Mutating an antibody Fv against a spider acylphosphatase-like protein

The target was an acylphosphatase-like domain-containing protein from Entelegynae spiders, possibly just one domain of it. The site lay mainly across beta strands, with neighboring helix and loop residues.

Target sequence: MRGREIIVWRTPRRSWETMESRALPVLVQVDFEVFGDLQGVSFVQHAKTLADRIGVRGWIKLTFYGTAIGQIQGEKEKVDEMALWLRHTGCPRSRIHYVDFQNWRVTDGFEYRKFSARV

Starting Fv: VH: QVQLQESGPGLVKPSETLSVTCTVSGGSVTDKVVWWGWIRQPPGKGLEWIGSIAYKGITKYNPSLKSRVTISVDTSKNQFSLKLSSVTAADTAVYYCARESRADTDPEGKDKLLAITHWGQGTLVTVSS VL: DIQMTQSPSTLSASVGDSVTITCRASQSVFSSLAWYQQKPGKAPKLLIYKASSLQSGVPSRFSGSGSGTEFTLTISSLQPDDFATYYCQQYFFRPWTFGQGTKLEIK

Predicted starting complex, target first:
């Protein structure tokens, strides 16, 4: 895993200026809460499997309310893909009632090293 | 069918707490697939989302107001309420309660995000000495 | 926060005209965009959700289109009842944000 590739394009030398014409990767982060029937279907593990595969970082956990909360961060396209999964697809045998996304923002770098399932 | 009606004092002094209550009829404040929201509109200006509350008391607030806002539910009266603390003249606005739900033409809930399908009539709250 | 920008701010038209109002988001909101109509002294009323889906009871002369960052509301064959202020709103990311409004006035 090359978790420091962001550092390469963030060097203080003129790399930002010369990369302007070929659009720098936009890093974004968003918080989420998924409402639905998520118990007993390994929702958190499926989310982790997807995040690891597409390179999204952050965390997820189930709440007492039976919702799944967390944060996703990464390149905009990959975060959009994960958000689409949370919104429409979910894991097998889950039933998503609705999803809440909040605190969307552009970030300068990664806050998390990987995507973690929390307790 | 679902109806929302705001009530509360129309005048609040600076530094005090603004309070508005929304009475819901034709639906339940404990509906698991609905959020109950508050939106405000200063006179002659645009709309600002304040916050929303879902079943079991889960709340989401606009970060710009978060430190001053509390939204709560009274299930026995089928009401939800807004409190906004430490008000100034900038908080003078029409306050709307809102139902965030599936659209009538999307009964299966294929749009997993909830639009504002019903608005209360609005109540003007003026902050003045 | 996702900024929503409407244009024009004011639009003059006559009964029978067709008009188009645009709304731009500062980043993709996919298709989670709603349009509301508001008359003076009244609450907003939902017209369009999911960018292009008509809410129940809304006349078919209203239509919406777009996705991502650019959206339009079109009102064909304007009626007297259509002169109002129109707001777009994204409901994909909280905080939910509204455009500044477009006032549609009778010429």
């Amino acid at each position: 895993m090359r978790g420091r590739e962001i550092i390469v394009w963030r060097t203080p030398r003129r790399s930002w200026e010369t990369m302007e014409s070929r659009a720098l990767p936009v890093l974004v982060q968003v918080d989420f809460e998924v409402f639905g029937d998520l118990q007993g279907v390994s929702f958190v593990q499926h989310a982790k499997t997807l995040a690891d595969r597409i390179g999204v970082r952050g965390w997820i956990k189930l709440t007492f309310y039976g919702t799944a909360i967390g944060q996703i961060q990464g390149e905009k396209e990959k975060v959009d893909e994960m958000a689409l999964w949370l919104r429409h697809t979910g894991c097998p045998r889950s039933r998503i009632h609705y999803v809440d996304f909040q605190n969307w923002r552009v970030t300068d770098g990664f806050e998390y090293r990987k995507f973690s399932a929390r307790v | 069918q679902v109806q929302l009606q705001e009530s509360g004092p129309g005048l609040v002094k600076p530094s005090e707490t603004l309070s508005v209550t929304c009475t819901v009829s034709g639906g339940s404040v404990t509906d698991k697939v609905v959020w109950w929201g508050w939106i405000r509109q200063p006179p002659g200006k645009g709309l600002e989302w304040i916050g929303s509350i879902a079943y079991k008391g889960i709340t989401k607030y606009n970060p710009s107001l978060k430190s001053r806002v509390t939204i709560s539910v009274d299930t026995s009266k089928n009401q939800f309420s807004l409190k906004l603390s430490s008000v100034t003249a900038a908080d003078t606005a029409v306050y709307y309660c809102a139902r965030e739900s599936r659209a009538d033409t999307d009964p299966e809930g294929k749009d997993k995000l909830l639009a504002i399908t019903h608005w209360g009539q609005g109540t003007l709250v003026t902050v003045s000495s | 926060d996702i900024q929503m920008t409407q244009s024009p701010s004011t639009l003059s038209a006559s009964v029978g005209d067709s008009v188009t109002i645009t709304c731009r988001a500062s980043q993709s909101v996919f298709s989670s965009l709603a349009w509301y109509q508001q008359k003076p002294g009244k609450a907003p009323k939902l017209l369009i959700y999911k960018a292009s889906s008509l809410q129940s009871g809304v006349p078919s002369r209203f239509s919406g289109s777009g996705s991502g960052t650019e959206f339009t509301l079109t009102i064909s064959s304007l009626q007297p009842d259509d002169f109002a202020t129109y707001y777009c709103q994204q409901y994909f990311f909280r905080p939910w944000t509204f455009g500044q409004g477009t006032k549609l006035e009778i010429k």

HC and LC mark the binder's heavy and light chains, and residues without a chain label belong to the target. Numbering is sequential along each chain. Every structure, gain and loss described here was computed rather than measured. Each candidate was built on and compared with the incumbent, the best design up to that point.

1. The first candidate was HC Trp35→Phe/LC Phe92→Val/LC Phe93→Tyr. HC Trp35 contacted target Phe35 and hydrogen-bonded to Tyr98, LC Phe92 lay against Arg87 and Phe101, and LC Phe93 against Val30, Phe101 and Trp104. Predicted binding was greatly improved, and this became the incumbent. Both new rings kept their predecessors' partners, although the hydrogen bond disappeared. LC Val92 only grazed Phe101, which HC Leu113 now reached. The hydrogen bond was apparently dispensable, but no single mutation could be credited.

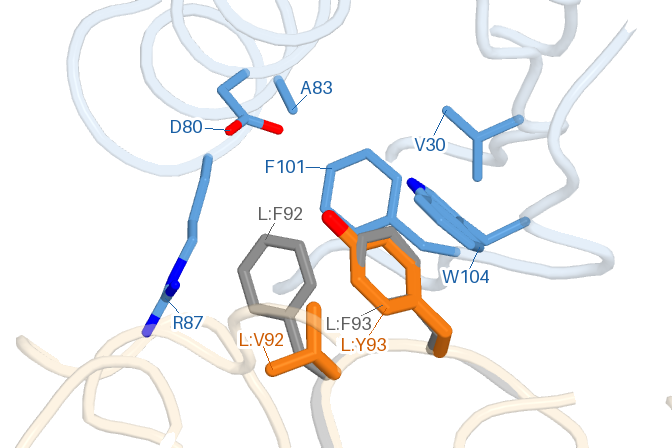
LC Phe93→Tyr/LC Phe92→Val near Val30, Arg87, Phe101 and Trp104, with old side chains gray, new ones orange and target residues blue. These views use one predicted model apiece and draw its polar contacts as dashes; the text goes by what most predictions agree on, which may be fewer bonds.

2. HC Lys56→Gln/LC Val92→Phe changed a neighbor of Tyr65 and reverted the valine that grazed Phe101. The candidate came out ahead in the prediction, and both mutations were carried forward. HC Gln56 stayed against Tyr65, while LC Phe92 again covered Arg87 and Phe101. A ring can span those two side chains better than valine, which may have helped, though the glutamine's share was unknown.

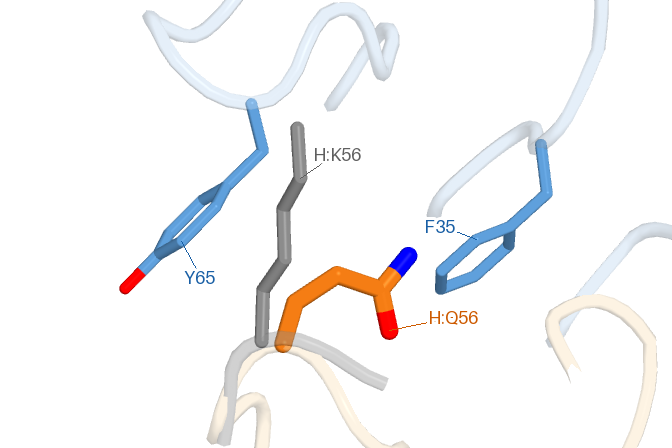
HC Lys56→Gln with target Phe35 and Tyr65.

3. Next came HC Ile58→Met/HC Asp111→His/LC Gln27→Pro. The isoleucine touched Glu33, Phe35 and Tyr65, the aspartate formed a salt bridge with Arg87, and the glutamine rested on Trp104. This was a poorer predicted binder. Proline retained Trp104, but methionine lost Glu33, and histidine held Arg87 through hydrogen bonds alone. Giving up the charge pair was one plausible cost.

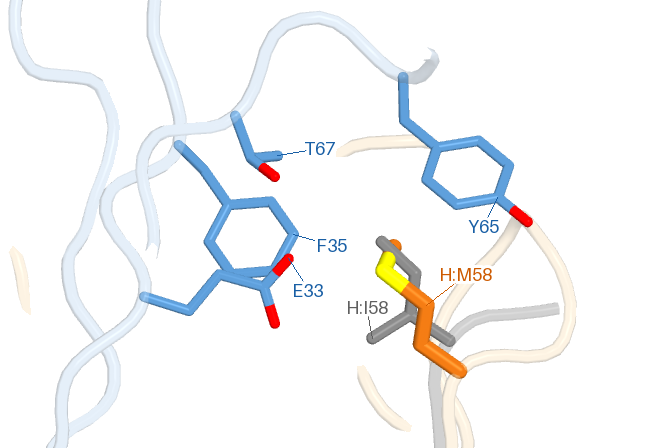
HC Ile58→Met with target Glu33, Phe35 and Tyr65.

4. In HC Lys112→Asp/LC Tyr93→Phe, the original lysine touched Arg87 and His88 and hydrogen-bonded to the backbones of Ile96 and Val99. The tyrosine covered Val30, Phe101 and Trp104. The calculation strongly disfavored the pair. LC Phe93 kept the same partners, whereas HC Asp112 traded the lysine's contacts for a salt bridge with Arg87. The lost anchoring to the strand probably outweighed that new bridge.

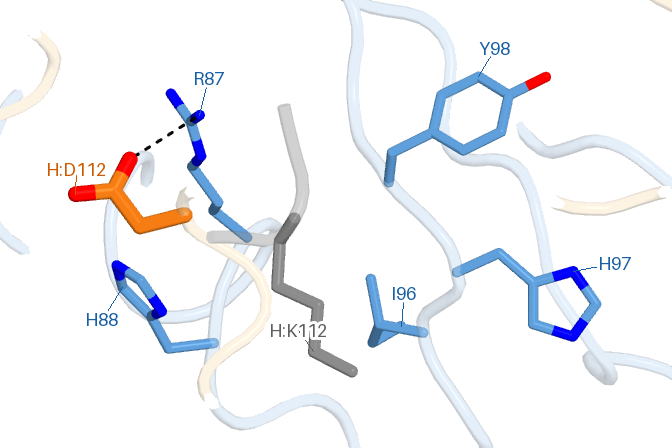
HC Lys112→Asp with target Arg87, His88 and Ile96.

5. LC Phe92→Leu/LC Arg94→Thr replaced the ring on Arg87 and Phe101, along with an arginine that paired with Asp100, touched Gln102 and made backbone hydrogen bonds to Phe101 and Asn103. Predicted binding was sharply reduced. The Fv shifted, and although threonine preserved the backbone bonds, the salt bridge was gone and leucine missed Arg87. Backbone pairing alone seemed insufficient here.

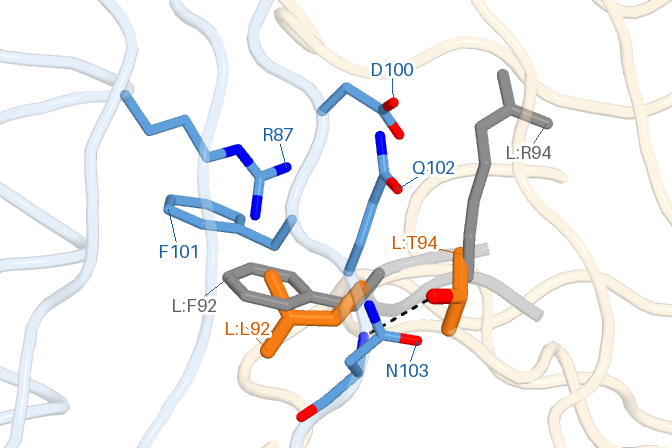
LC Arg94→Thr/LC Phe92→Leu with target Arg87, Asp100 and Phe101.

6. HC Ile58→Tyr, on its own, altered the CDR-H2 residue against Glu33, Phe35 and Tyr65. It was predicted to be highly deleterious. Tyrosine reached Thr67 but left Glu33, while HC Gln56 lost Tyr65 and HC Lys60 lost Gln102. The ring probably fitted this spot less well than the compact, branched isoleucine and displaced its neighbors.

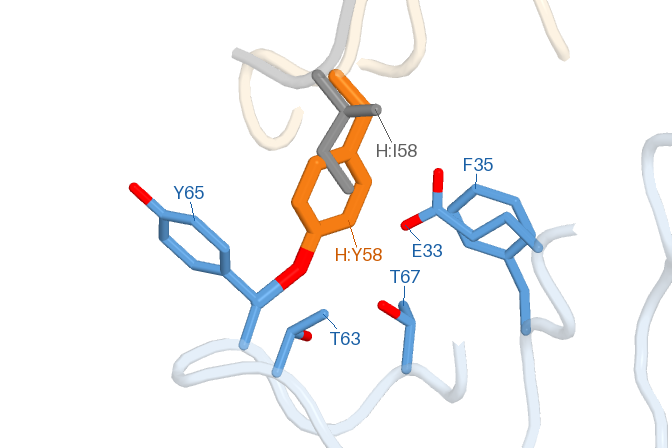
HC Ile58→Tyr with target Glu33, Phe35, Tyr65 and Thr67.

7. HC Asp111→Tyr/LC Gln27→Phe/LC Phe30→Lys involved, respectively, the salt bridge to Arg87, a contact with Trp104 and a ring against Asp80 and Leu84. The candidate fell far behind in the prediction. In an altered pose, HC Tyr111 met Arg57 and the target stretch from Phe110 to Arg113, and neither new LC residue held a steady contact. Contacts outside the original site apparently did not make up for those lost within it.

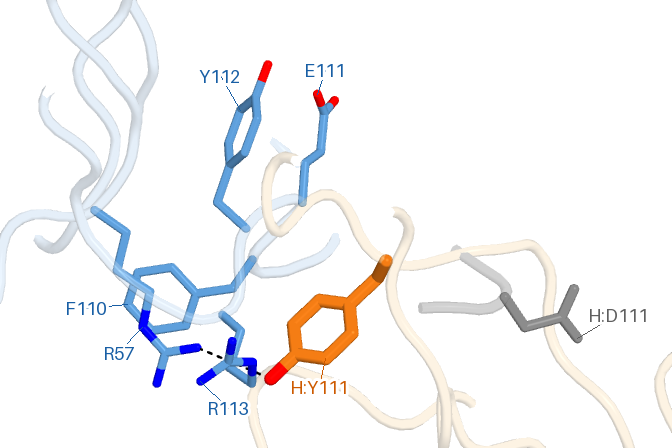
HC Asp111→Tyr with target Arg57 and Phe110 to Arg113, the old binder superposed on the new pose.

8. The mutations were HC Ile58→His/HC Leu113→Glu/LC Tyr93→Val. Isoleucine had touched Glu33, Phe35 and Tyr65; leucine, Arg87 and Val99; and tyrosine, Val30, Phe101 and Trp104. The result was a much poorer predicted binder. Histidine hydrogen-bonded to Glu33 and glutamate paired with Arg87, but the three positions let go of Phe35, Val99 and Val30. The polar gains likely failed to repay the lost hydrophobic packing.

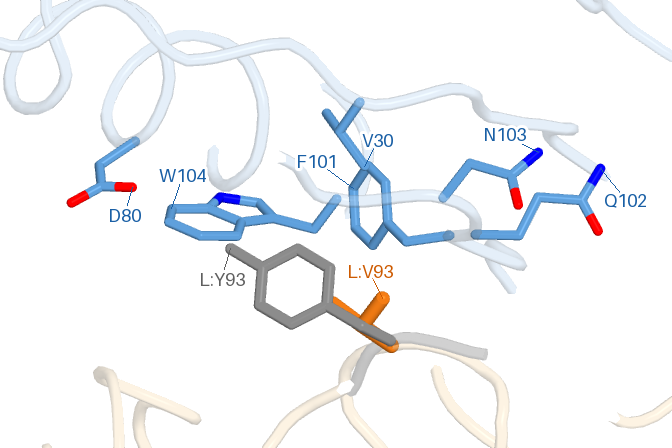
LC Tyr93→Val with target Val30, Phe101 and Trp104.

9. HC Ile58→Arg/HC Asp111→Thr/HC Leu114→Ile changed the same isoleucine, the aspartate paired with Arg87, and a leucine on Tyr98. The calculation disfavored this set. Arginine kept the isoleucine's partners and added a salt bridge to Glu33, but neither HC Thr111 nor HC Ile114 held the target steadily. The losses in CDR-H3 may have masked any benefit of the arginine.

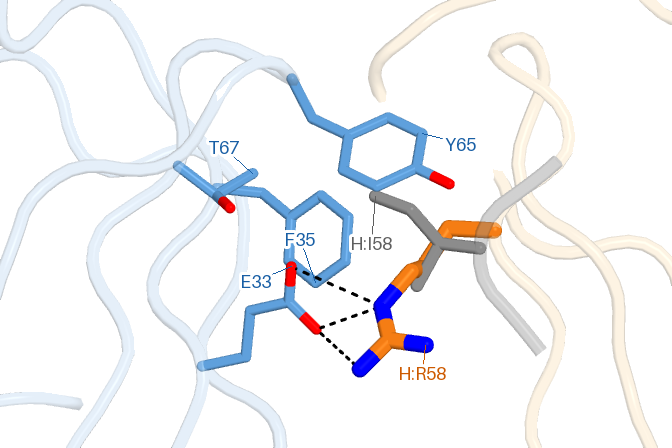
HC Ile58→Arg with target Glu33, Phe35 and Tyr65.

10. HC Gly109→Trp/LC Phe92→Trp/LC Arg94→Leu replaced a glycine that brushed His97, the ring on Arg87 and Phe101, and the arginine paired with Asp100. Predicted binding was greatly reduced. The Fv could not be placed reliably, so no new contacts could be read. Added bulk and the missing positive charge were both possible causes.

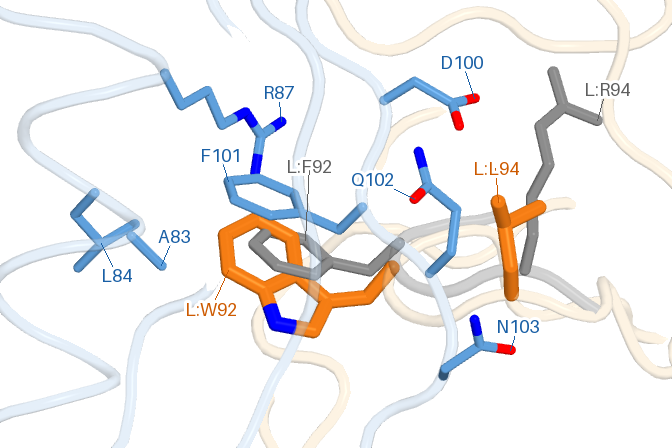
LC Arg94→Leu/LC Phe92→Trp superposed on the incumbent's pose, with target Arg87, Asp100 and Phe101.

11. LC Tyr93→His was a lone mutation at the ring covering Val30, Phe101 and Trp104. It came out far behind in the prediction, with no trustworthy binding orientation. Because histidine is smaller and more polar, the result suggested that this patch needed a large, mostly hydrophobic ring, as tyrosine and phenylalanine had supplied.

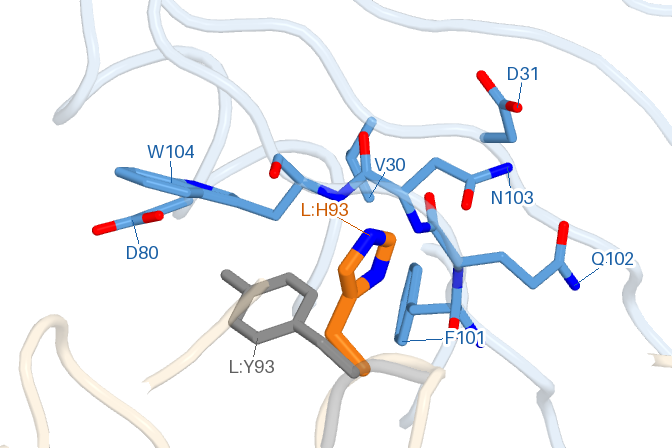
LC Tyr93→His superposed on the incumbent's pose, with target Val30, Phe101 and Trp104.

12. HC Arg102→Pro/HC Lys112→Arg/HC Leu114→Phe lay entirely in CDR-H3. The old arginine skimmed His97, the lysine bonded to the Ile96 and Val99 backbones, and the leucine touched Tyr98. The combination was predicted to be very deleterious. The Fv moved, and although HC Phe114 kept Tyr98 and HC Arg112 kept the Ile96 bond, the Val99 bond vanished and HC Leu113 left Arg87. Proline or the larger side chains may have reshaped the loop.

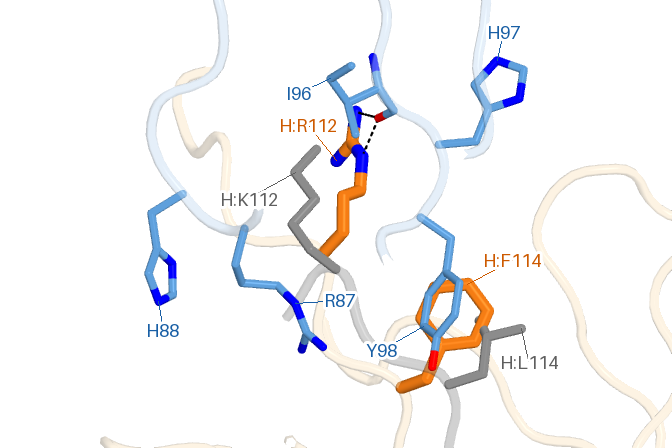
HC Lys112→Arg/HC Leu114→Phe with target Arg87, Ile96, His97 and Tyr98.

13. In HC Val33→Phe/HC Phe35→Lys/LC Arg94→Leu, the valine had touched Tyr98, the phenylalanine had met target Phe35 and Tyr98, and the arginine had paired with Asp100. This candidate was a far poorer predicted binder, and its placement was too uncertain to interpret. Putting a charge against aromatic residues could have been costly, as could crowding Tyr98 or removing the salt bridge.

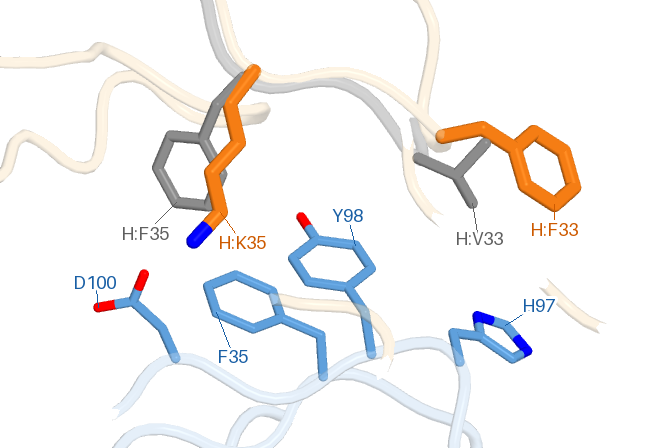
HC Val33→Phe/HC Phe35→Lys superposed on the incumbent's pose, with target Phe35, His97 and Tyr98.

14. HC Leu114→Arg/LC Phe30→Leu changed the leucine on Tyr98 and the ring on helix residues Asp80 and Leu84. The pair was heavily disfavored by the calculation. Arginine still touched Tyr98, but LC Leu30 merely brushed Arg87. Lost packing on the helix and a new charge at a hydrophobic contact were both plausible explanations.

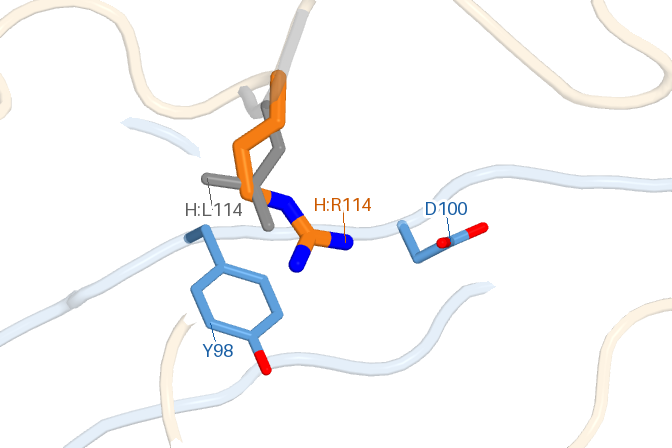
HC Leu114→Arg with target Tyr98 and Asp100.

15. HC Ala54→Pro altered a CDR-H2 residue that had no consistent contact with the target. It was predicted to be beneficial and gave a new incumbent. Proline rested against target Phe35, while HC Ile58 left that ring and gained a backbone hydrogen bond to Glu33. HC Phe35 reached Asp100, although HC Lys60 lost its salt bridge there. Proline probably added nonpolar surface and may also have stiffened the loop.

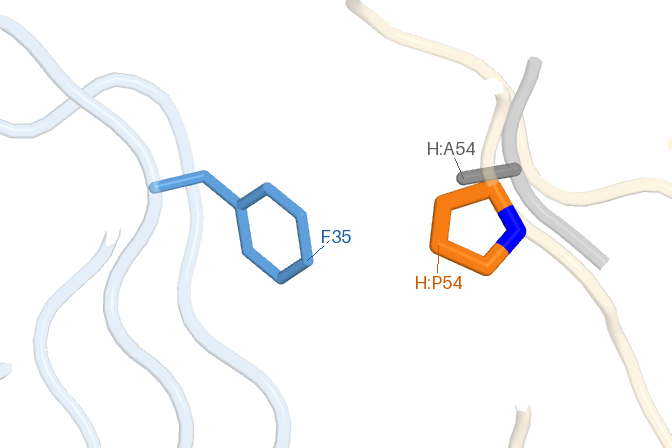
HC Ala54→Pro with target Phe35.

16. HC Gly57→Tyr/HC Gly109→Glu replaced two glycines, the first in faint contact with Glu33, Phe35 and Tyr65, the second with His97. Predicted binding was much reduced. Tyrosine lay across target Phe35, Tyr65 and Thr67, but HC Gln56 lost Tyr65 and HC Ile58 lost Glu33. The glutamate found no stable partner. The new ring may have disturbed CDR-H2, though its effect was not isolated.

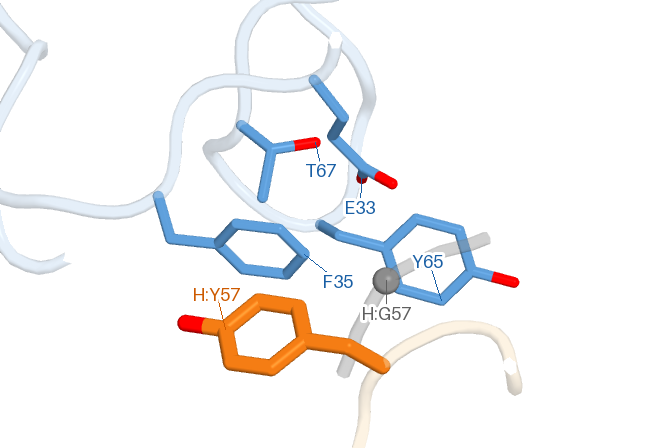
HC Gly57→Tyr with target Glu33, Phe35, Tyr65 and Thr67.

The best design was candidate 15, which differed from the start by HC Trp35→Phe/HC Ala54→Pro/HC Lys56→Gln/LC Phe93→Tyr. It was a far better predicted binder than the starting Fv, and its interface was modelled with confidence.

Final Fv: VH: QVQLQESGPGLVKPSETLSVTCTVSGGSVTDKVVFWGWIRQPPGKGLEWIGSIPYQGITKYNPSLKSRVTISVDTSKNQFSLKLSSVTAADTAVYYCARESRADTDPEGKDKLLAITHWGQGTLVTVSS VL: DIQMTQSPSTLSASVGDSVTITCRASQSVFSSLAWYQQKPGKAPKLLIYKASSLQSGVPSRFSGSGSGTEFTLTISSLQPDDFATYYCQQYFYRPWTFGQGTKLEIK

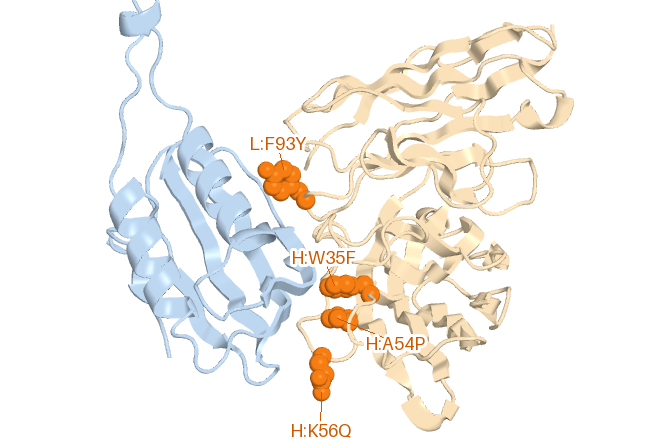
The final complex, with the target pale blue, the binder pale orange and side chains that differ from the start as orange spheres.

On the light chain, the predictions favored aromatic rings: LC Tyr93 on Val30, Phe101 and Trp104, LC Phe92 on Arg87 and Phe101, and LC Phe30 by Asp80. Around target Phe35 and Tyr98, they favored nonpolar side chains of moderate size, namely HC Val33, HC Phe35, HC Pro54 and HC Leu114. HC Ile58 and HC Leu113 added packing against Glu33 and Val99, respectively. The favored design also kept salt bridges from HC Lys60 to Glu33, HC Asp111 to Arg87 and LC Arg94 to Asp100, with HC Lys112 and LC Arg94 hydrogen-bonded to the target's backbone.

The clearest predicted preferences came from single mutations: proline over alanine at HC 54, isoleucine over tyrosine at HC 58, and tyrosine over histidine at LC 93. The combined mutations argued more tentatively against adding bulk at the loop glycines, removing the existing charge pairs of HC Asp111 and LC Arg94, or trading hydrophobic packing and backbone bonds for new salt bridges.